Target, a BppU N-terminal domain-containing protein from Streptosporangiaceae: MAGIYRLKIDQGSTVKRALRWLRNGVPVDLTGAKARMEIRTSAGGTLLHRLDTINGGLVLGGTDGTIQILIPAAASTAWGTLQGVYDLEVIFPDETVTRLIQGTVAISAEVTTGE

Starting antibody Fv, numbered sequentially along its heavy (H:) and light (L:) chains: VH: DVQLQESGPSLVKPSQTLSLTCSVTGDSVTSDQWSWIRKFPGNRLEYMGFVRLNGSIEYNPSLKSRISITRDTSKNQYYLDLNSVTTEDTATYYCANYEGAYWGQGTLVTVSA VL: DIVLTQSPATLSVTPGNSVSLSCRASQSVSDYLHWYQQKSHESPRLLIKYAKSLVSGIPSRFSGSGSGTDFTLSINSVETEDFGMYFCQQSHSKIPTFGGGTKLEIK

Folding the sequences together gives this model.
Amino acid sequence: MAGIYRLKIDQGSTVKRALRWLRNGVPVDLTGAKARMEIRTSAGGTLLHRLDTINGGLVLGGTDGTIQILIPAAASTAWGTLQGVYDLEVIFPDETVTRLIQGTVAISAEVTTGE
Amino acid sequence: DVQLQESGPSLVKPSQTLSLTCSVTGDSVTSDQWSWIRKFPGNRLEYMGFVRLNGSIEYNPSLKSRISITRDTSKNQYYLDLNSVTTEDTATYYCANYEGAYWGQGTLVTVSA
Amino acid sequence: DIVLTQSPATLSVTPGNSVSLSCRASQSVSDYLHWYQQKSHESPRLLIKYAKSLVSGIPSRFSGSGSGTDFTLSINSVETEDFGMYFCQQSHSKIPTFGGGTKLEIK
């Protein structure tokens, strides 16, 4: 069962978050794994942003079981909504897919614009 | 508003190093992922490499021995160095963010004796 | 490398008609396929990301479809400002690759 986590971000700010995946108190070995996370307006709705191990939005820490979530500052400036939903999936070398976390995204509106 | 501007020489001799600068305004060079892309005569586009948000760098394997991408946070710039150029490196060079939302105007670099 | 093959190389159309541009990948790229327009003397302009997601500010006459290896960019009722080059780009590999382009020109 995927964990439920509400992700809060400030629009127009760089997001850097870190989490660690443990099983029975032991870090899960993420060596050779891939990961993907989509942020959408709703389940099946408009894609706001995709993070993965290919584009660098997700960085896996191998045997440490860590996952960094990285969103460029400009990405959320273009979003037309103050809330969304997401999930984060890990794809292991044997092609097993595990949904690690999911939840809502709350976006604090930008007061100062960079125009 | 994010704006990108390439600068550097328009003519480079064979065997020299091509060095280009991308100046970023409206965003910090540490707040996005930044790319170099080139367009050859005949409209072929090649992704040369990019710097990730965490500072690590991805290079096109076809260029790996010749290419270097760096950034300077104090100047809000990032750079391309391409060593040992030949006439086949003649192209229009673009800086862009990785997702392709922002592009510079492009700069033509000719490699000729 | 993942090779993207665009067809046709040139497509002539009368304004007001609709067209479809093809991009085929040498192996599956899932939905990691993006479409760009480039007019003469301009920089590329992103139209569609992740096969089907229309970029903010792009006219709704543009749409994308497909997944895996076969992708289509559709332009409903082509306007005179739509003429130029169209490129697909995959981001499934660490270093993206581009297709060879389709030139859309007035008939």
């Amino acid at each position: 069962m995927a964990g439920i986590y509400r992700l809060k971000i400030d629009q127009g700010s760089t997001v850097k978050r870190a989490l660690r995946w443990l099983r029975n108190g032991v870090p899960v070995d993420l060596t050779g794994a891939k990961a993907r996370m989509e942020i959408r307006t709703s389940a099946g709705g408009t894609l706001l942003h995709r993070l993965d191990t290919i584009n660098g939005g997700l960085v896996l820490g191998g045997t440490d079981g860590t996952i960094q979530i990285l969103i460029p500052a400009a990405a959320s400036t273009a979003w037309g909504t103050l809330q969304g939903v997401y999930d984060l999936e890990v794809i292991f070398p044997d092609e097993t897919v595990t949904r690690l976390i999911q939840g809502t995204v709350a976006i604090s509106a930008e007061v100062t614009t960079g125009e | 508003d994010v704006q990108l501007q390439e600068s550097g020489p328009s003519l480079v001799k064979p065997s020299q190093t091509l060095s280009l600068t991308c100046s970023v305004t409206g965003d910090s060079v540490t707040s996005d992922q930044w790319s170099w892309i080139r367009k050859f005569p005949g409209n072929r586009l090649e992704y040369m490499g990019f710097v990730r948000l965490n500072g690590s760098i991805e290079y096109n394997p076809s260029l790996k021995s010749r290419i270097s991408i760096t950034r300077d946070t104090s100047k809000n710039q990032y750079y391309l160095d391409l060593n040992s150029v030949t006439t086949e490196d003649t192209a229009t060079y673009y800086c862009a963010n990785y997702e392709g939302a922002y592009w510079g105007q492009g700069t033509l670099v000719t490699v000729s004796a | 490398d993942i090779v993207l093959t665009q067809s046709p190389a040139t497509l002539s159309v009368t304004p007001g008609n609709s067209v479809s541009l093809s991009c085929r990948a040498s192996q599956s790229v899932s939905d990691y396929l993006h479409w760009y327009q480039q007019k003469s003397h301009e920089s590329p302009r992103l139209l569609i990301k992740y096969a089907k997601s229309l970029v903010s500010g792009i006219p709704s006459r543009f749409s994308g479809s497909g997944s895996g290896t076969d992708f289509t960019l559709s332009i409903n009722s082509v306007e005179t400002e739509d003429f130029g080059m169209y490129f697909c780009q995959q981001s499934h590999s660490k270093i993206p690759t581009f297709g060879g382009g389709t030139k859309l020109e007035i008939k």

All structures and binding effects here come from computation, not experiment.

What happens with alanine in place of L:Ser56?

Prediction: The variant is expected to bind about as tightly as the starting design, which remains the working design. Neither side chain keeps a lasting hold on the target from this CDR-L2 position.

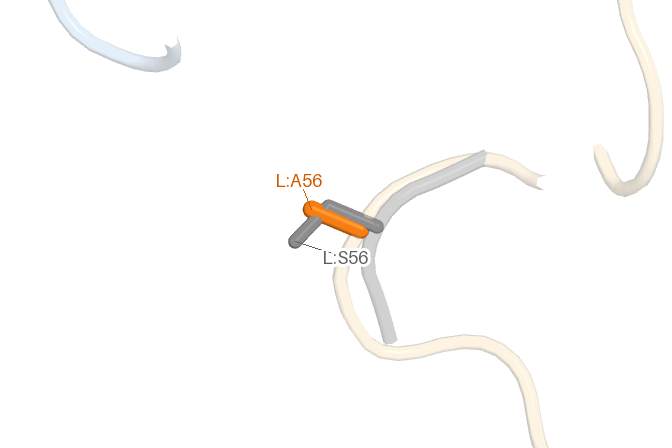
Alanine in place of L:Ser56, with the old side chain gray and the new one orange; target residues, blue in these close-ups, are too distant to appear. Throughout, dashed lines are the polar contacts of just the one model drawn; a bond that most other predictions lack is treated as absent in the text.

What about phenylalanine in place of H:Leu53, in CDR-H2?

Prediction: This variant is predicted to bind more tightly and becomes the working design. Leucine rests against the target's Leu70, Ile71 and Pro72. The ring gives up Ile71, but its broad face may cover the remaining nonpolar patch better. Elsewhere, L:Tyr50 gains a hydrogen bond to target Asn55, while those to the Ile54 and Ala73 backbones disappear.

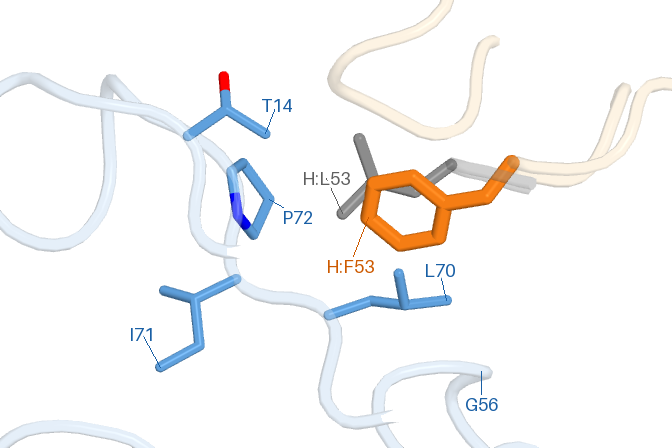
Phenylalanine in place of H:Leu53, with target Leu70, Ile71 and Pro72.

How does isoleucine in place of H:Tyr102 fare alongside aspartate in place of L:Ser30?

Prediction: Together they are predicted to bind more tightly, and both are carried forward. In CDR-H3, isoleucine meets target Ala74 just as tyrosine does, while the CDR-L1 position makes no stable contact either way. The contacts do not explain the gain, and neither substitution can be credited alone.

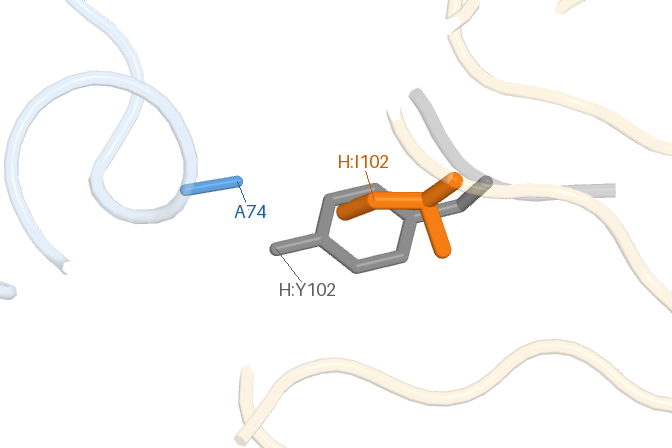
Isoleucine in place of H:Tyr102, with target Ala74.

What does tryptophan in place of H:Phe53 do?

Prediction: Modelled binding is essentially unchanged, so phenylalanine stays. It now lies against target Gly56 and Leu70. Tryptophan keeps Leu70, reaches Lys16, Val59 and Gln68, and hydrogen-bonds to the Gly56 backbone. An aromatic ring seems to suit this site, with no further reward for a larger one.

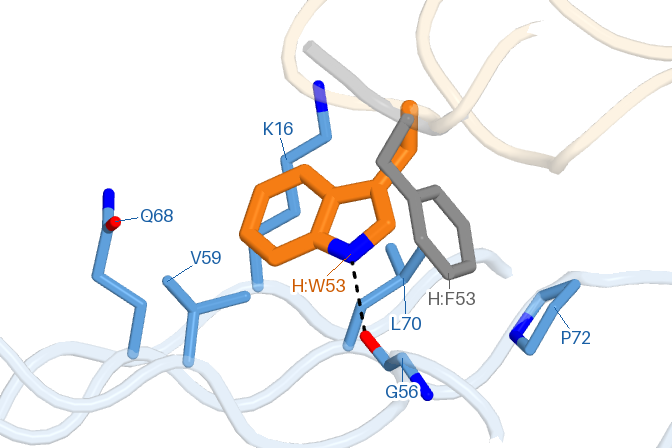
Tryptophan in place of H:Phe53, with target Lys16, Gly56, Val59, Gln68 and Leu70.

What follows from glycine in place of H:Asp32 and aspartate in place of L:Ser56?

Prediction: The variant is predicted to bind much more weakly and is set aside. H:Asp32 leans on target Pro72, whereas glycine only grazes it and Leu70. The new light-chain aspartate sits closer to target Ala78 than serine does, but H:Ile102 loses Ala74 and H:Thr30 its backbone hydrogen bond to Lys16. Glycine may loosen CDR-H1, though either substitution could be responsible.

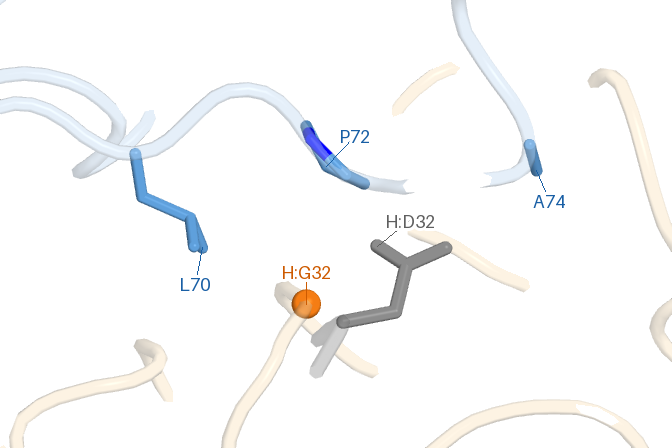
Glycine in place of H:Asp32, with target Leu70, Pro72 and Ala74.

And leucine in place of H:Ser31, with serine in place of H:Tyr98?

Prediction: This pair is also predicted to bind much more weakly, and neither is kept. Leucine preserves the CDR-H1 contact with target Thr14, but serine in CDR-H3 falls short of Asn55, where the tyrosine rests. The Lys16 and Ala74 contacts again go. Losing the ring is a plausible cause, although this variant does not isolate it.

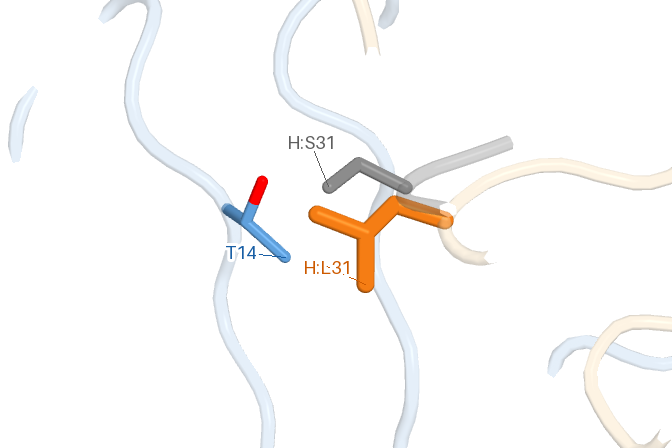
Leucine in place of H:Ser31, with target Thr14.

Does threonine in place of L:Ser53 make a difference?

Prediction: Expected binding stays about level, and serine remains. It sits against target Leu47, which threonine only brushes, suggesting that this CDR-L2 contact contributes little.

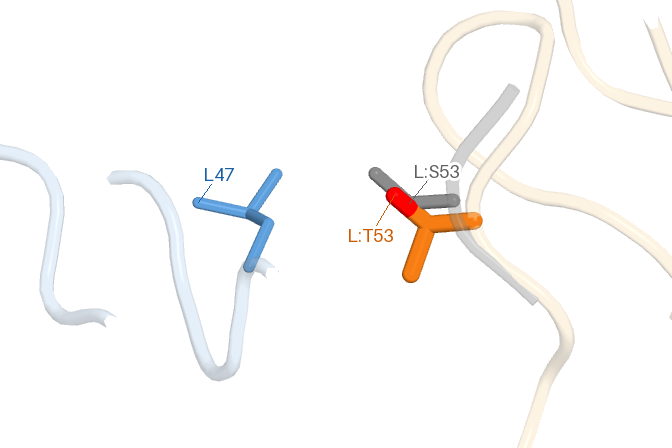
Threonine in place of L:Ser53, with target Leu47.

What is the effect of isoleucine in place of H:Tyr98?

Prediction: The variant is predicted to bind more weakly, so tyrosine stays. Isoleucine scarcely reaches target Asn55. Since serine also loses this contact, a long, flat ring appears better suited to lying against the asparagine.

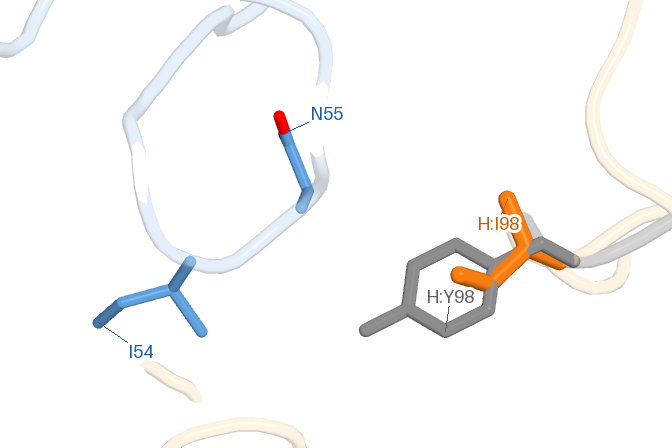
Isoleucine in place of H:Tyr98, with target Ile54 and Asn55.

How about valine in place of H:Gln33, in CDR-H1?

Prediction: It is predicted to bind far more weakly and is dropped. Glutamine hydrogen-bonds to the backbone of target Asn55, which the short, nonpolar valine side chain cannot do. L:Tyr32 also loses target Asp52 and Ile54, and H:Ile102 loses Ala74, so the bond may help seat both chains.

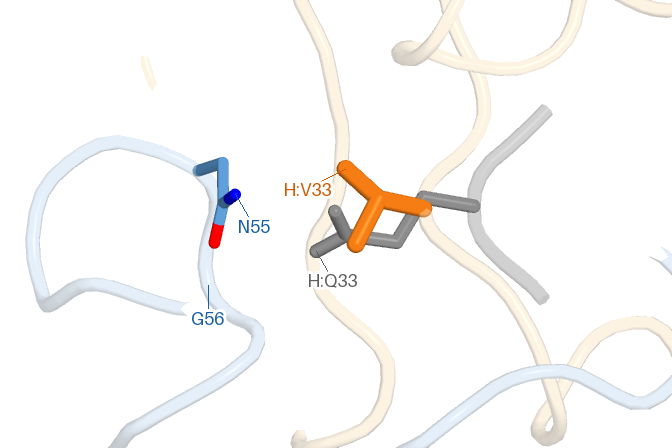
Valine in place of H:Gln33, with target Asn55 and Gly56.

What comes of glutamate in place of L:Asp31, in CDR-L1?

Prediction: The resulting variant is predicted to bind more tightly and takes over as the working design. Aspartate forms a salt bridge with target Arg50; glutamate, one carbon longer, pairs with Arg40 instead and rests on Leu47. The antibody shifts, with H:Arg52 regaining its bond to the Ile54 backbone and L:Tyr32 leaving Asp52. The benefit may come from both the added reach and the new seating.

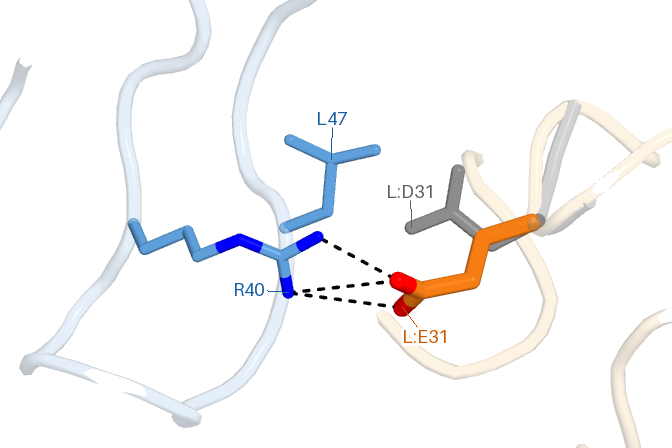
Glutamate in place of L:Asp31, with target Arg40 and Leu47 and the old binder overlaid on the new pose.

Does threonine in place of H:Ser31 change anything?

Prediction: No real change in binding is computed, and serine is retained. Both small hydroxyl side chains touch target Thr14, and the extra methyl finds no new partner.

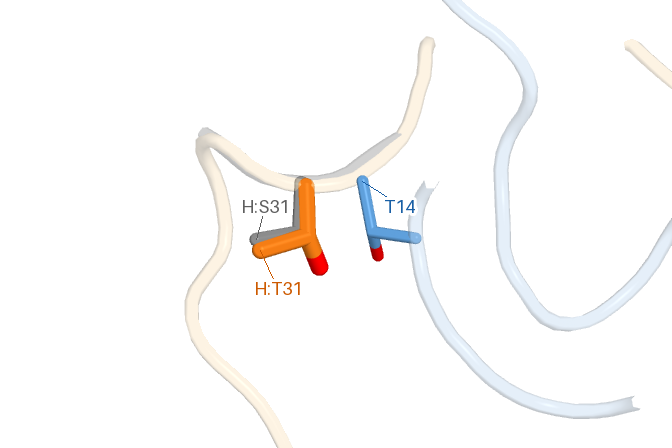
Threonine in place of H:Ser31, with target Thr14.

What happens with arginine in place of H:Thr30, in CDR-H1?

Prediction: This one is predicted to bind more weakly and is not adopted. Both residues only skim target Lys16. A positive charge near that lysine may be unfavorable, but the contacts show no clear cause.

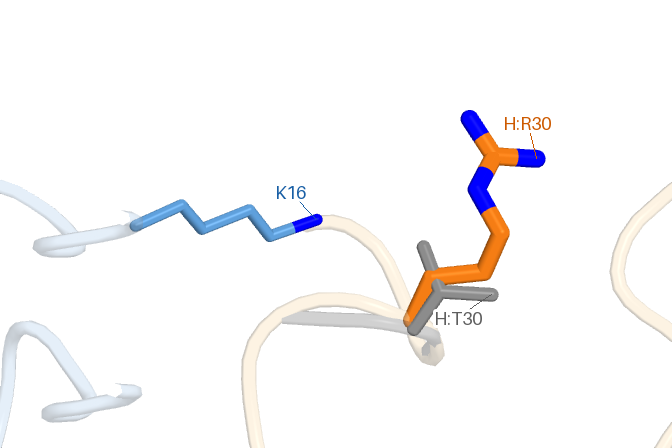
Arginine in place of H:Thr30, with target Lys16.

What about asparagine in place of H:Ser31 and aspartate in place of H:Asn54?

Prediction: The pair is expected to bind much like the working design, which stands. The new asparagine keeps target Thr14 and adds a hydrogen bond to Lys16, while the CDR-H2 position stays at the fringe of Val59. An exposed hydrogen bond may gain little over bonding to water.

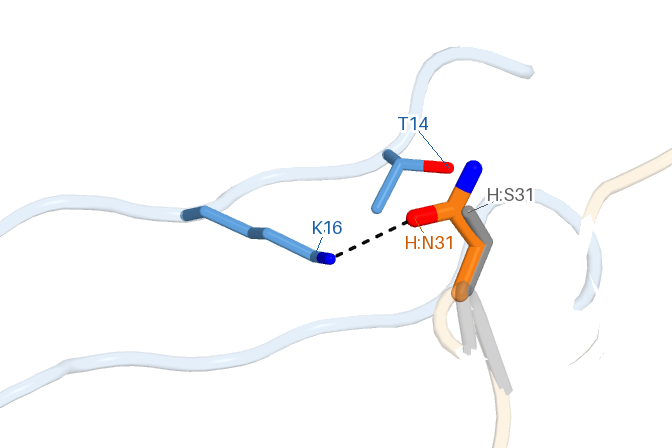
Asparagine in place of H:Ser31, with target Thr14 and Lys16.

How do phenylalanine in place of H:Glu99 and asparagine in place of L:Tyr50 fare together?

Prediction: They are predicted to bind more weakly, and both are discarded. In CDR-H3, phenylalanine keeps glutamate's contact with target His49 and adds Pro72. L:Tyr50 spans target Leu47 through Arg50 and hydrogen-bonds to the Arg50 backbone, whereas asparagine only touches Leu47 and bonds to the Leu48 backbone. The reduced coverage may explain the loss, though removing the glutamate could also matter.

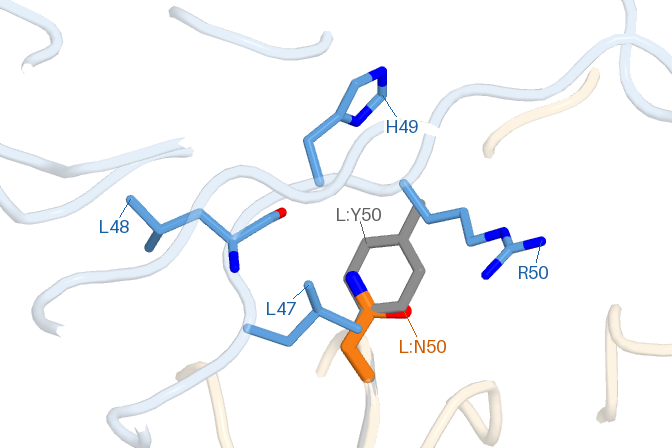
Asparagine in place of L:Tyr50, with target Leu47, Leu48, His49 and Arg50.

What results from methionine in place of H:Phe53 and tryptophan in place of L:Glu31?

Prediction: The variant is predicted to bind far more weakly and is abandoned. It cannot be placed reliably on the target, so its contacts are unknown. It removes both the ring against target Leu70 and Pro72 and the charge paired with Arg40, and the two effects cannot be separated.

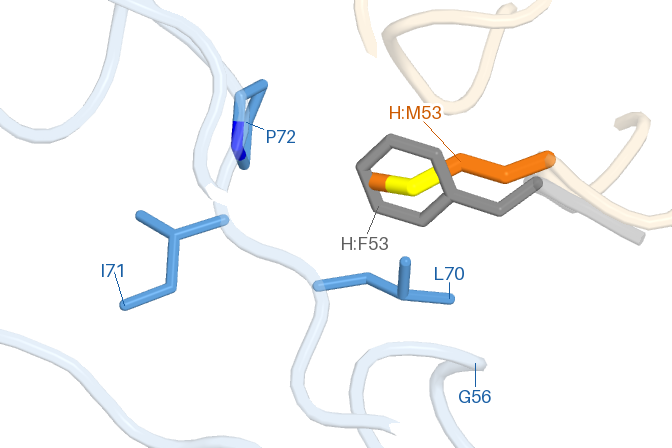
Methionine in place of H:Phe53, overlaid on the earlier design's pose with target Gly56, Leu70, Ile71 and Pro72.

And tryptophan in place of L:Lys52, with arginine in place of L:Ser56?

Prediction: Computed binding holds roughly steady, so neither is taken up. Tryptophan, like lysine, hardly meets target Thr46. Arginine keeps serine's contact and backbone bond with Ala78, adding a salt bridge to Glu110 and hydrogen bonds to Gln11 and the Thr77 backbone. The cost of immobilizing and dehydrating arginine may offset these additions.

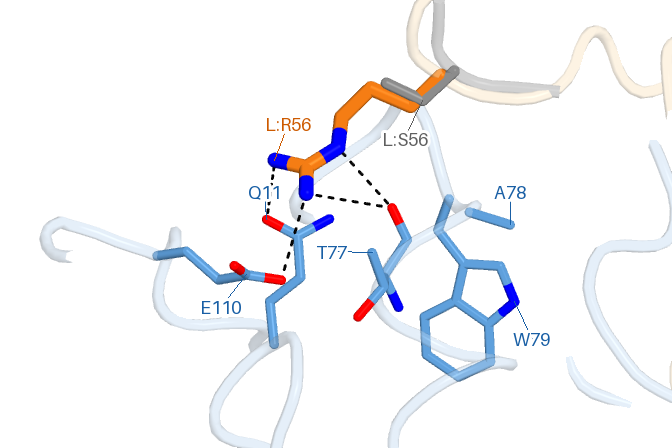
Arginine in place of L:Ser56, with target Gln11, Thr77, Ala78 and Glu110.

What does phenylalanine in place of H:Asn97, in CDR-H3, do?

Prediction: This variant is predicted to bind much more weakly, and asparagine stays. The ring presses on target Ala74, which asparagine only approaches, but H:Ile102 loses that same alanine and L:Lys94 loses target Ile54. The added bulk probably disturbs the surrounding fit.

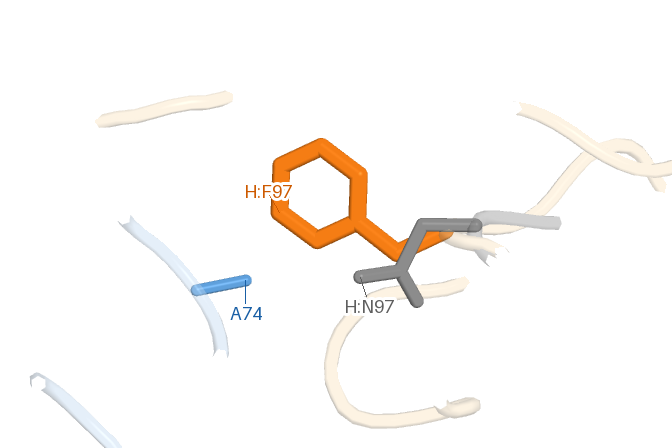
Phenylalanine in place of H:Asn97, with target Ala74.

The best design overall carries H:Phe53, H:Ile102, L:Asp30 and L:Glu31, and is predicted to bind much more tightly than the starting antibody, with a confidently modelled interface.

Its sequence: VH: DVQLQESGPSLVKPSQTLSLTCSVTGDSVTSDQWSWIRKFPGNRLEYMGFVRFNGSIEYNPSLKSRISITRDTSKNQYYLDLNSVTTEDTATYYCANYEGAIWGQGTLVTVSA VL: DIVLTQSPATLSVTPGNSVSLSCRASQSVDEYLHWYQQKSHESPRLLIKYAKSLVSGIPSRFSGSGSGTDFTLSINSVETEDFGMYFCQQSHSKIPTFGGGTKLEIK

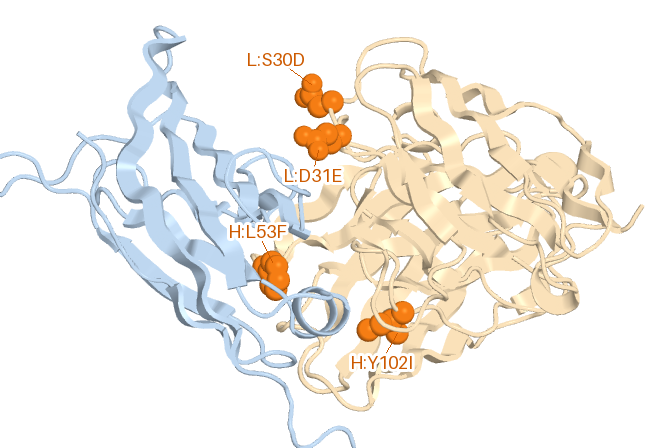
The final complex, with the target pale blue, the binder pale orange and the changed side chains as orange spheres.

For this target, the predictions favor an aromatic ring at H:53 against Leu70 and Pro72, and a long acidic side chain at L:31 reaching Arg40. Around target Asn55, they favor glutamine at H:33 for the backbone hydrogen bond and tyrosine at H:98 for its broad face. Tyrosine at L:50, covering target Leu47 through Arg50, aspartate at H:32 and the pairing of H:Ile102 with L:Asp30 also look worth keeping, though their evidence comes from combined substitutions.

The predictions disfavor shorter nonpolar replacements at H:33 and H:98, a bulky ring at H:97 and arginine at H:30. Extra polar contacts from H:31 or L:56 bring no predicted gain in the combinations tried, so preserving the central fit appears to matter more than adding contacts around it.